Side-chain chemistry at a nanobody interface with a DUF4783 domain

A site built mostly from β-strands poses a mixed chemical problem when aromatic side chains lie among charged ones: a binder must cover the rings without stripping water from charges that it cannot pair. The target here, a DUF4783 domain-containing protein from a Saprospiraceae bacterium, presented such a surface to a nanobody (VHH). All structures and binding outcomes described here were computed rather than measured.

Target sequence: MMSNAFYTLKLTFVSLFLLFVTSSNAQTESGFFNALKNNDASGLQMYLQDQVDLCIIDNQQILLKKVALDKISDFLSTNKITNIEVMHKGASKDKSSQYKVAKITTSNGPFRFFVYSTSQEMGPKSVKEIRIDKF

Starting nanobody sequence: QVQLQESGGGLVQAGGSLRLSCAASGRGVIIIEMGWYRQAPGKERELVATIFRLSTIKYADSVRGRFTIARDNAKNTVYLQMNSLNPEDTAVYYCNAEVYSPDEDLVYDYWGQGTQVTVSS

A model of the two together, with the target as the first chain:
Amino acid sequence: MMSNAFYTLKLTFVSLFLLFVTSSNAQTESGFFNALKNNDASGLQMYLQDQVDLCIIDNQQILLKKVALDKISDFLSTNKITNIEVMHKGASKDKSSQYKVAKITTSNGPFRFFVYSTSQEMGPKSVKEIRIDKF
Amino acid sequence: QVQLQESGGGLVQAGGSLRLSCAASGRGVIIIEMGWYRQAPGKERELVATIFRLSTIKYADSVRGRFTIARDNAKNTVYLQMNSLNPEDTAVYYCNAEVYSPDEDLVYDYWGQGTQVTVSS
């Protein structure tokens, strides 16, 4: 008699298969605004292109990413964010680029935060322009 | 309120060149996209070229390789360099701006009054 015991043993080994735990993807749009909301300029670094057009209160400059982060860090050190509300979003006609406008509430009052990305989603190395203006 | 001021149209021989310009003015707004549309007699207005913010550019297939759109970041001014013109390019060219108004939380389209481009054989 052929034993069916070997087929039952194969089924029990399948139960040892480990589930892959996927970590949260911090590189999403929510990751960008979460870093900003926590006053964490370094958390923005992965999103920036190598050069960024940065404007803070009419001071517009094209900067290397690390210099842009330093200036954003300086802004956040004196204007601590307590709340962010995305007010508006839009995209280019071919949907290859996008922008968002947010109200950022800070210790020194509200500001308008504008971000422009040259990709369909705000992801790694996608942000080309940031503007911060008085609200 | 945004105002658009166009210039640079005219009469040119086939194979020639023209450069259109459009300056946008307005306070407290974000100019999202600028560009050019054209309307020939008896036809609907069509997209020619657009520039989204600083660098995302689109051309109509009929002008690709002959026309170049560029933006002067400091002046909110867009240019259309039109090379190798042919009679089929004869139209009224309209400047357009897509503008976000933060105070109203709305997007508006603004149009110039148009400039005539005529290409003779």

Residues were numbered sequentially along each chain, not by an antibody scheme. At each step, a script introduced mutations into the best nanobody so far, termed the template.

The first step made S55D in CDR2, and predicted affinity increased. Ser55 had only grazed target Tyr116, Thr118 and Lys128, whereas the aspartate hydrogen-bonded to Tyr116 and lay against Lys128 in a salt bridge. A short carboxylate probably suited this spot because it could serve both a hydroxyl donor and a positive charge. Packing also appeared between binder Ile32, Glu33 and Phe52 and target Phe114, Lys93 and Gln98, respectively. This variant became the template.

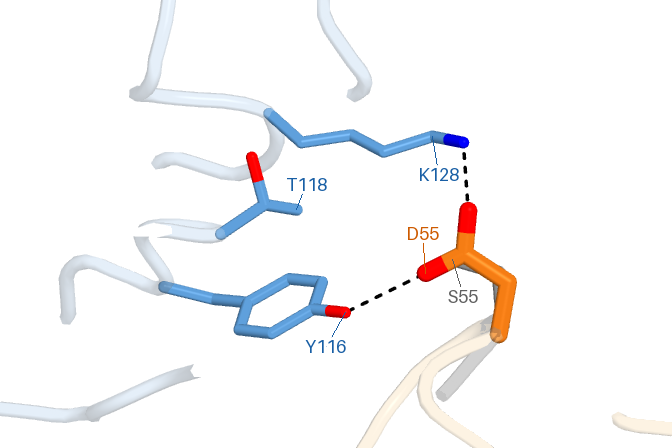
S55D is shown beside target Tyr116, Thr118 and Lys128, with the old side chain in gray, the new one in orange and target residues in blue. Here and below, any dashes link polar atoms that lie close in one sampled model; the description keeps to bonds found in a majority of the models.

The next step introduced Y100I in CDR3, and the modelled interaction became much weaker. Tyr100 had rested against target His88, Val101 and Arg112. The variant could not be placed reliably, but a plausible inference was that compact, branched isoleucine could not span these residues as a flat ring did.

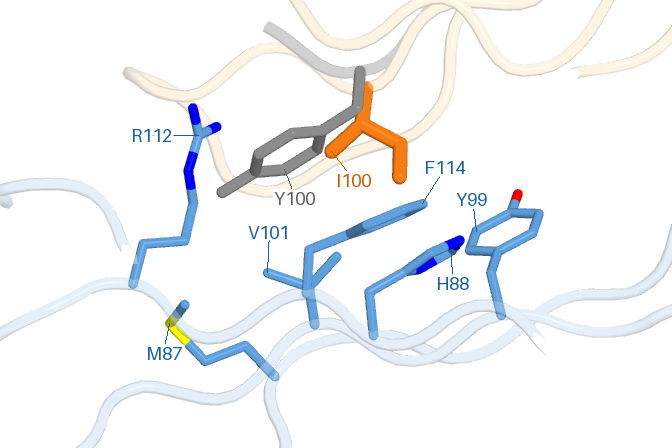
Y100I is shown among target residues including His88, Val101 and Arg112.

The combination L54H/Y100D/D105P was far inferior by the score. In the template, Leu54 of CDR2 lay against target Tyr116, Lys128 and Glu129, while Asp105 of CDR3 touched target Met87 and hydrogen-bonded to His88 through both backbone and side chain. No dependable pose emerged. Proline could have disrupted those bonds, but its effect was inseparable from the loss of the leucine and the Tyr100 ring.

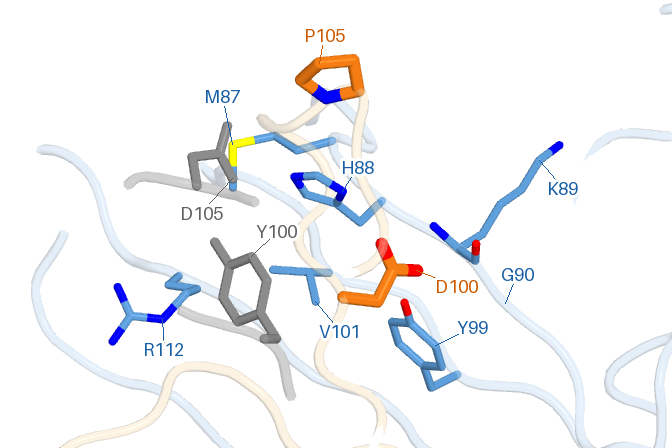
D105P and Y100D are shown near target Met87, His88, Val101 and Arg112, with the variant laid onto the template's pose.

With F52W/Y100H, predicted affinity decreased sharply. Phe52 of CDR2 had been nestled among target Ala91, Ser92, Ser97, Gln98, Tyr99 and Tyr116. Both replacements were aromatic, yet the binding geometry became uncertain. Tryptophan may have been too bulky for that niche, or histidine too small and polar to replace Tyr100.

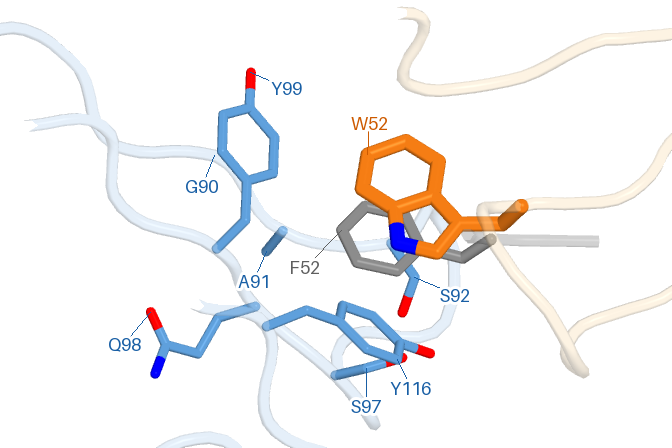
F52W is shown with target Ala91, Ser92, Ser97, Tyr99 and Tyr116.

The fifth step paired F52L/D105H, and the modelled interface deteriorated greatly. Leucine retained hydrophobicity but lacked the flat face that Phe52 had offered target Tyr99 and Tyr116, while histidine replaced the carboxylate bonded to target His88. Either loss could have mattered, and there was no trustworthy pose to inspect.

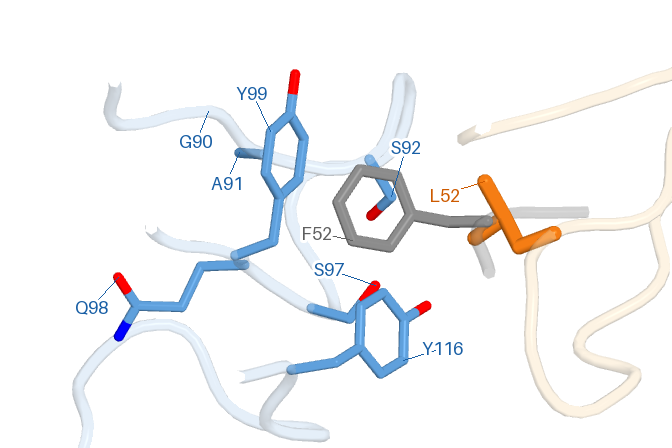
F52L is shown amid target Ala91, Ser92, Ser97, Tyr99 and Tyr116.

Two CDR2 mutations, R53G/T56S, made the modelled interaction much weaker. Arg53 had lain against target Phe114 and Tyr116 and formed a salt bridge with Glu129, whereas glycine made only marginal contact. Thr56 had hydrogen-bonded to target Ser97 and Tyr116, but serine merely brushed Thr118 and Lys128. The salt bridge from binder Glu33 to target Lys93 also disappeared, as did the contacts of binder Leu54 and Asp55 with target Tyr116. Threonine's methyl group may have helped to orient its hydroxyl, although this step did not isolate that effect.

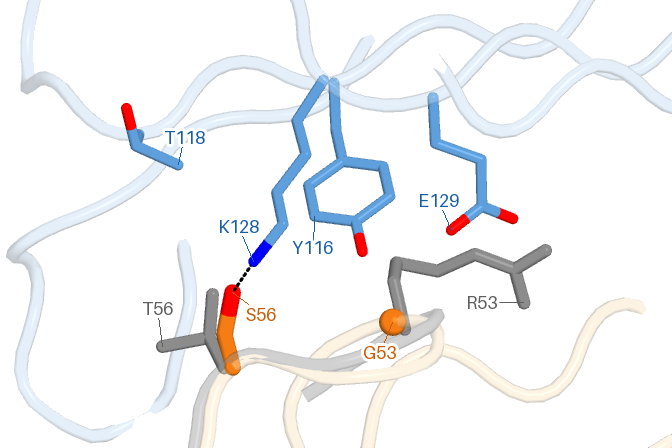
T56S and R53G are shown near target Tyr116, Thr118, Lys128 and Glu129, with the old binder laid onto the new pose.

Y100I/D105T, both in CDR3, brought a large decrease in predicted affinity. Ile100 scarcely reached target Val101, Arg112 and Phe114. Thr105 packed against target Met87, Val101, Arg112 and Phe135, but the hydrogen bonds to His88 were gone. CDR1 gained contacts with target Arg112 and Arg131, while binder Glu33 lost its salt bridge. The new packing evidently did not rescue a design carrying Y100I.

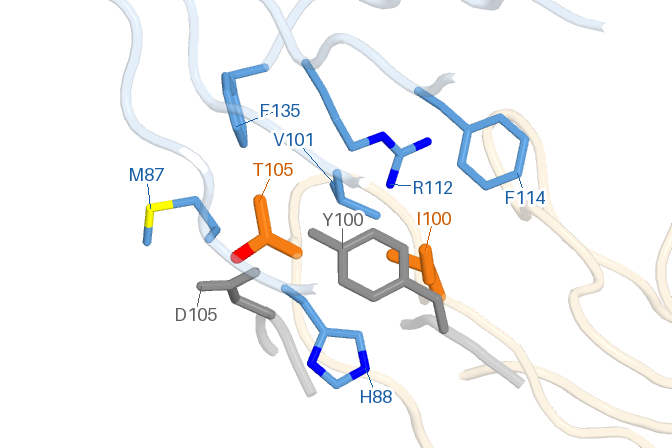
D105T and Y100I are shown with target Met87, His88, Val101, Arg112, Phe114 and Phe135.

The eighth step, D55G/V107I, was far inferior to the template by the score. Glycine gave up the bonds that Asp55 had made to target Tyr116 and Lys128. In CDR3, Val107 had touched target His88; in a shifted pose, isoleucine also reached Tyr99 and Lys10, pairing backbones with the latter. Binder Phe52, Thr56 and Pro102 each lost some packing. Given the first step, removal of the carboxylate was a likely contributor.

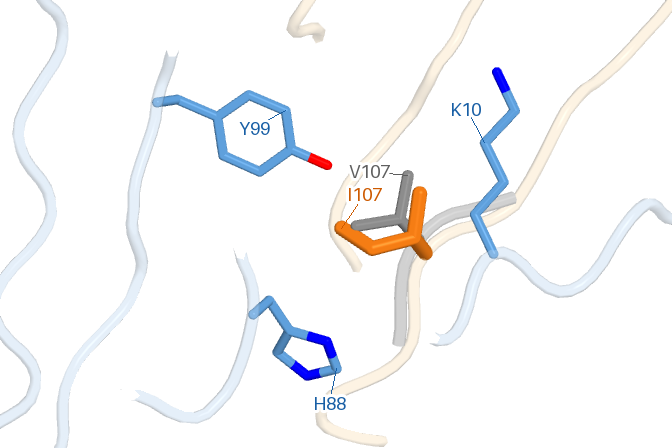
V107I is shown near target Lys10, His88 and Tyr99, with the old binder laid onto the new pose.

After R53G/L54S, the modelled interface deteriorated severely. These CDR2 neighbours had together covered target Phe114, Tyr116, Lys128 and Glu129. The variant had no reliable pose, and shortening both side chains may have left the loop too flexible or with too little surface to bury.

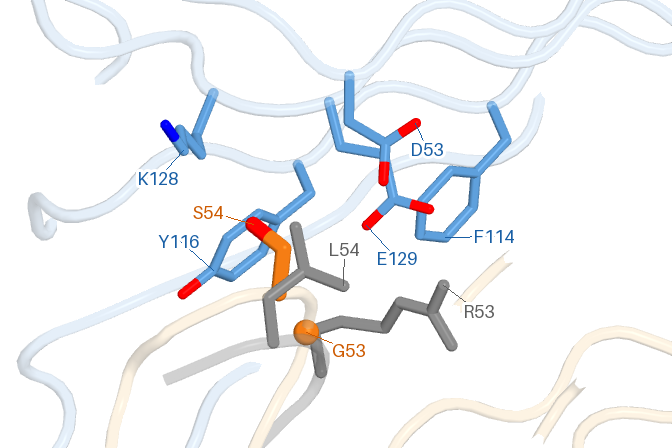
L54S and R53G are shown beside target Asp53, Phe114, Tyr116, Lys128 and Glu129.

The tenth step combined F52L/R53S/L106V, and predicted affinity decreased steeply. Leu106 in CDR3 had hardly touched target His88, whereas the CDR2 mutations removed a well-surrounded ring and the salt bridge to target Glu129. Those losses seemed the likelier cause, though the complex could not be modelled with confidence.

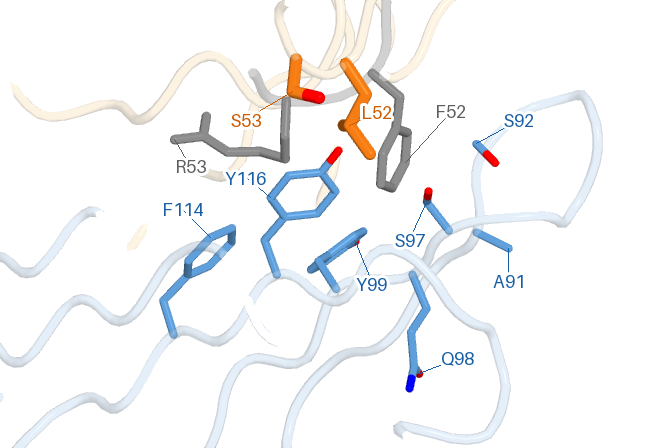
F52L and R53S are shown near target Tyr99, Phe114 and Tyr116, with the variant laid onto the template's pose.

Y100L alone made the modelled interaction much weaker. Leucine still met target His88 and Val101 but no longer reached Arg112. The pose shifted, bringing binder Gly28 and Ile30 to that arginine while Glu33, Phe52 and Thr56 of the binder lost packing. Together with Y100I, this suggested that hydrophobicity was insufficient at position 100, where tyrosine's reach, flat face or hydroxyl probably suited the target's guanidinium group.

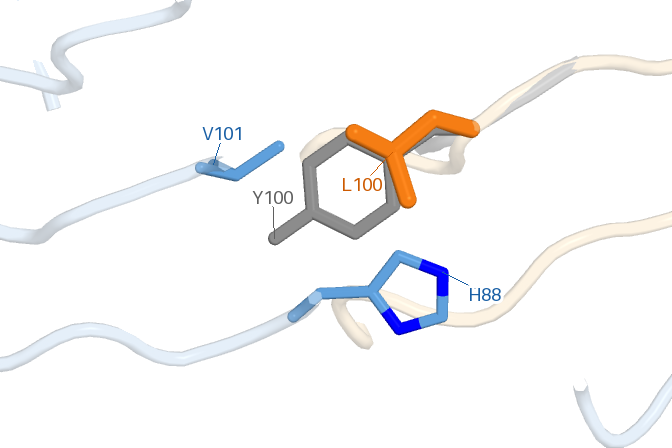
Y100L is shown with target His88 and Val101, the old binder being laid onto the new pose.

The CDR1 mutation I32L was far inferior by the score. Both isomers packed against target Tyr99 and Phe114, so the contacts did not explain the result. Isoleucine's branching next to the backbone may have supported the local conformation.

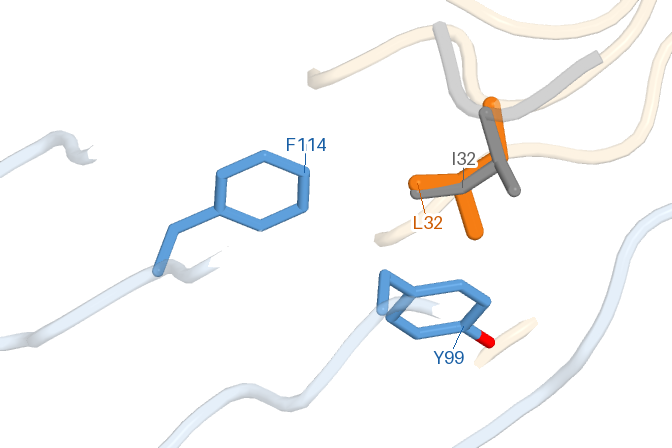
I32L is shown against target Tyr99 and Phe114.

The thirteenth step introduced V29I/P102M, and the modelled interface improved. Position 29 in CDR1 had no persistent target contact before or after. In CDR3, Met102 preserved proline's packing against target Arg112 and added a backbone hydrogen bond to it. Replacing proline frees an amide and relaxes the backbone, which may have permitted that bond, although an indirect contribution from Ile29 remained possible. Both mutations joined S55D in the template.

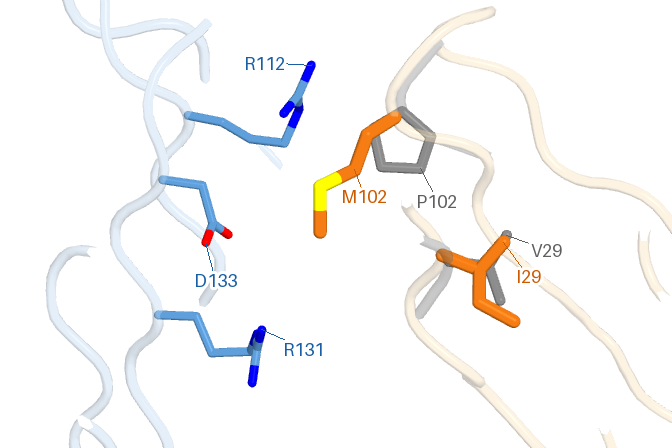
P102M and V29I are shown with target Arg112, Arg131 and Asp133.

With F52Y/M102E/D105L, predicted affinity decreased greatly. Tyr52 gained hydrogen bonds to the backbone of target Ala91 and Ser92 but lost packing with Ser97 and Gln98. Glu102 exchanged the backbone bond to target Arg112 for a salt bridge, and Leu105 kept contact with target Met87 but made no bonds to His88. Binder Arg53 also came near the like charge of target Arg131, and binder Ile32, Leu47 and Thr56 lost packing. The new polar contacts apparently could not offset these combined costs.

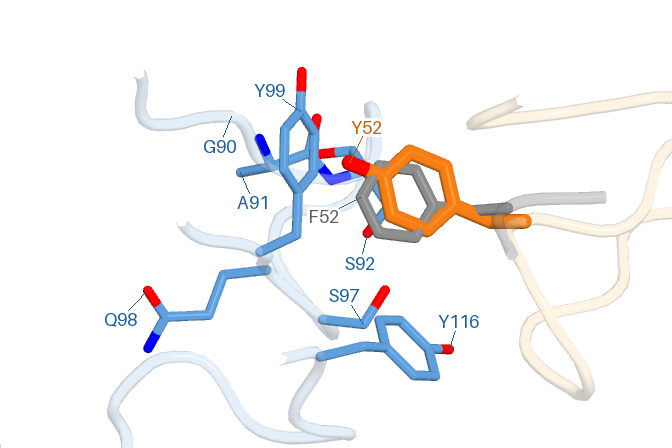
F52Y is shown beside target Ala91, Ser92, Ser97, Gln98, Tyr99 and Tyr116.

F52Q/M102E left the modelled interaction far weaker. Both mutations put polar groups where nonpolar side chains had packed, around target Tyr99 and Tyr116 in one case and Arg112 in the other. No convincing pose was found, so the cost of removing water from those groups was only a possible explanation.

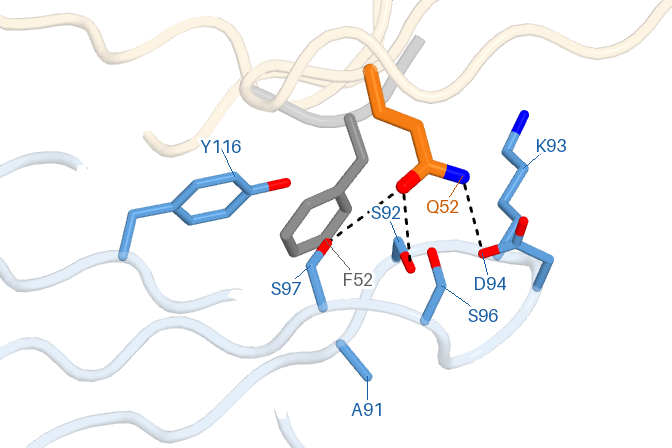
F52Q is shown near target Ala91, Ser92, Lys93, Ser97 and Tyr116.

The sixteenth step, G28N/R53G/Y108A, was superior by the score. Neither position 28 in CDR1 nor position 108 in CDR3 contacted the target consistently, before or after. Gly53 only skimmed target Tyr116, giving up arginine's packing and its salt bridge to Glu129, and binder Ile32 lost contact with target Phe114. In exchange, binder Ile30 reached target Arg131, framework Asn73 hydrogen-bonded to target Asp53, and binder Asp105 packed against target His88. Removing the arginine may have relieved repulsion from target Arg131, which it had approached in some models. However, R53G had also appeared in two much inferior variants, so its effect could not be separated from the accompanying mutations. All three mutations were carried forward.

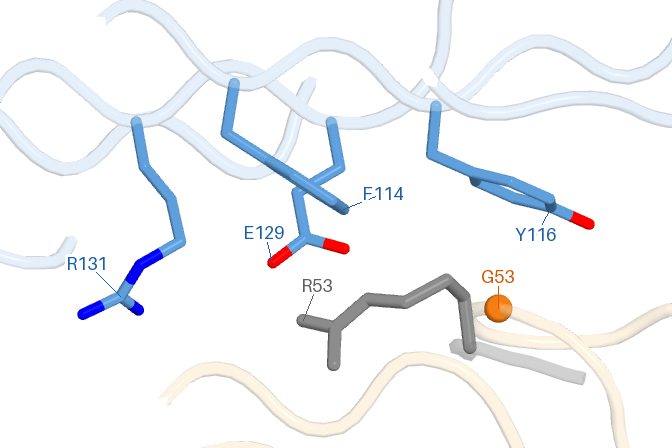
R53G is shown with target Phe114, Tyr116, Glu129 and Arg131.

With I32F/T56E/V107S, the modelled interface deteriorated sharply. The mutations enlarged the side chain beside target Tyr99, replaced the hydroxyl bonded to target Ser97 and Tyr116 with a longer, charged group, and reduced the nonpolar surface against target His88. Without a reliable pose, none could be singled out, and the template was retained.

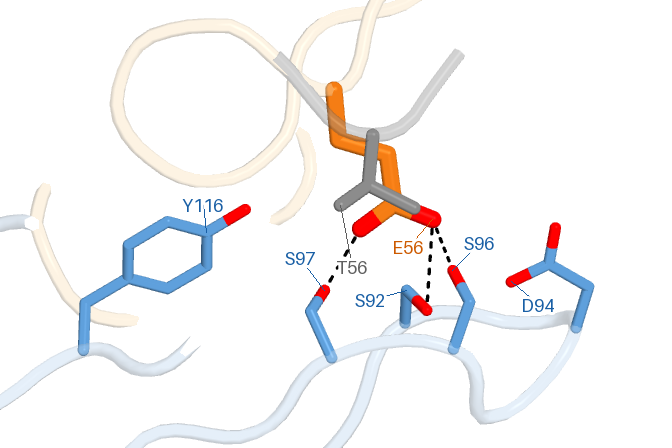
T56E is shown near target Ser92, Asp94, Ser96, Ser97 and Tyr116.

The best design overall carried G28N/V29I/R53G/S55D/P102M/Y108A. It was far superior to the starting nanobody by the score, and its interface was predicted with confidence.

Final nanobody sequence: QVQLQESGGGLVQAGGSLRLSCAASGRNIIIIEMGWYRQAPGKERELVATIFGLDTIKYADSVRGRFTIARDNAKNTVYLQMNSLNPEDTAVYYCNAEVYSMDEDLVADYWGQGTQVTVSS

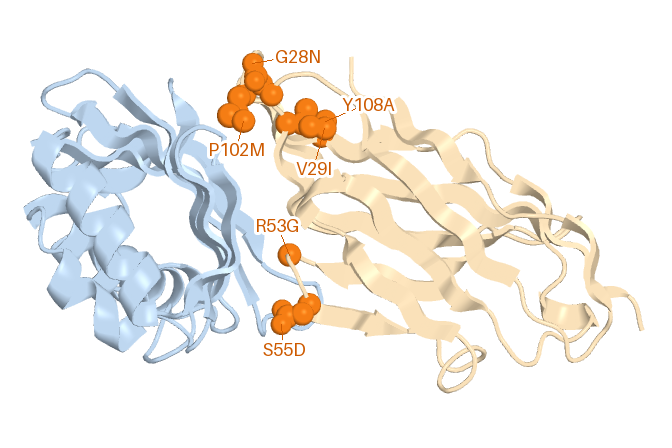
The whole final complex is shown with the target in pale blue, the binder in pale orange and the side chains that differ from the start as orange spheres.

Taken together, the predictions favored two aromatic anchors on the binder: Phe52 in the niche beside target Tyr99 and Tyr116, and Tyr100 across target His88, Val101 and Arg112. Around them, they favored well-matched polar partners, with Asp55 for target Lys128 and Tyr116, Thr56 for target Ser97 and Tyr116, Asp105 for target His88, and Glu33 for target Lys93. Binder Ile30, Ile32, Leu54 and Val107 supplied nonpolar packing, Met102 offered packing and a backbone bond to target Arg112, and binder position 53 could do without a side chain in the final context.

The evidence was most direct for binder Ile32, Asp55 and Tyr100, which single mutations tested; the other preferences rested on combinations or modelled contacts. The predictions disfavored aliphatic replacements for Tyr100, leucine at position 32, and every combination that replaced Phe52, Leu54, Asp55, Thr56 or Asp105, even when new contacts formed in return.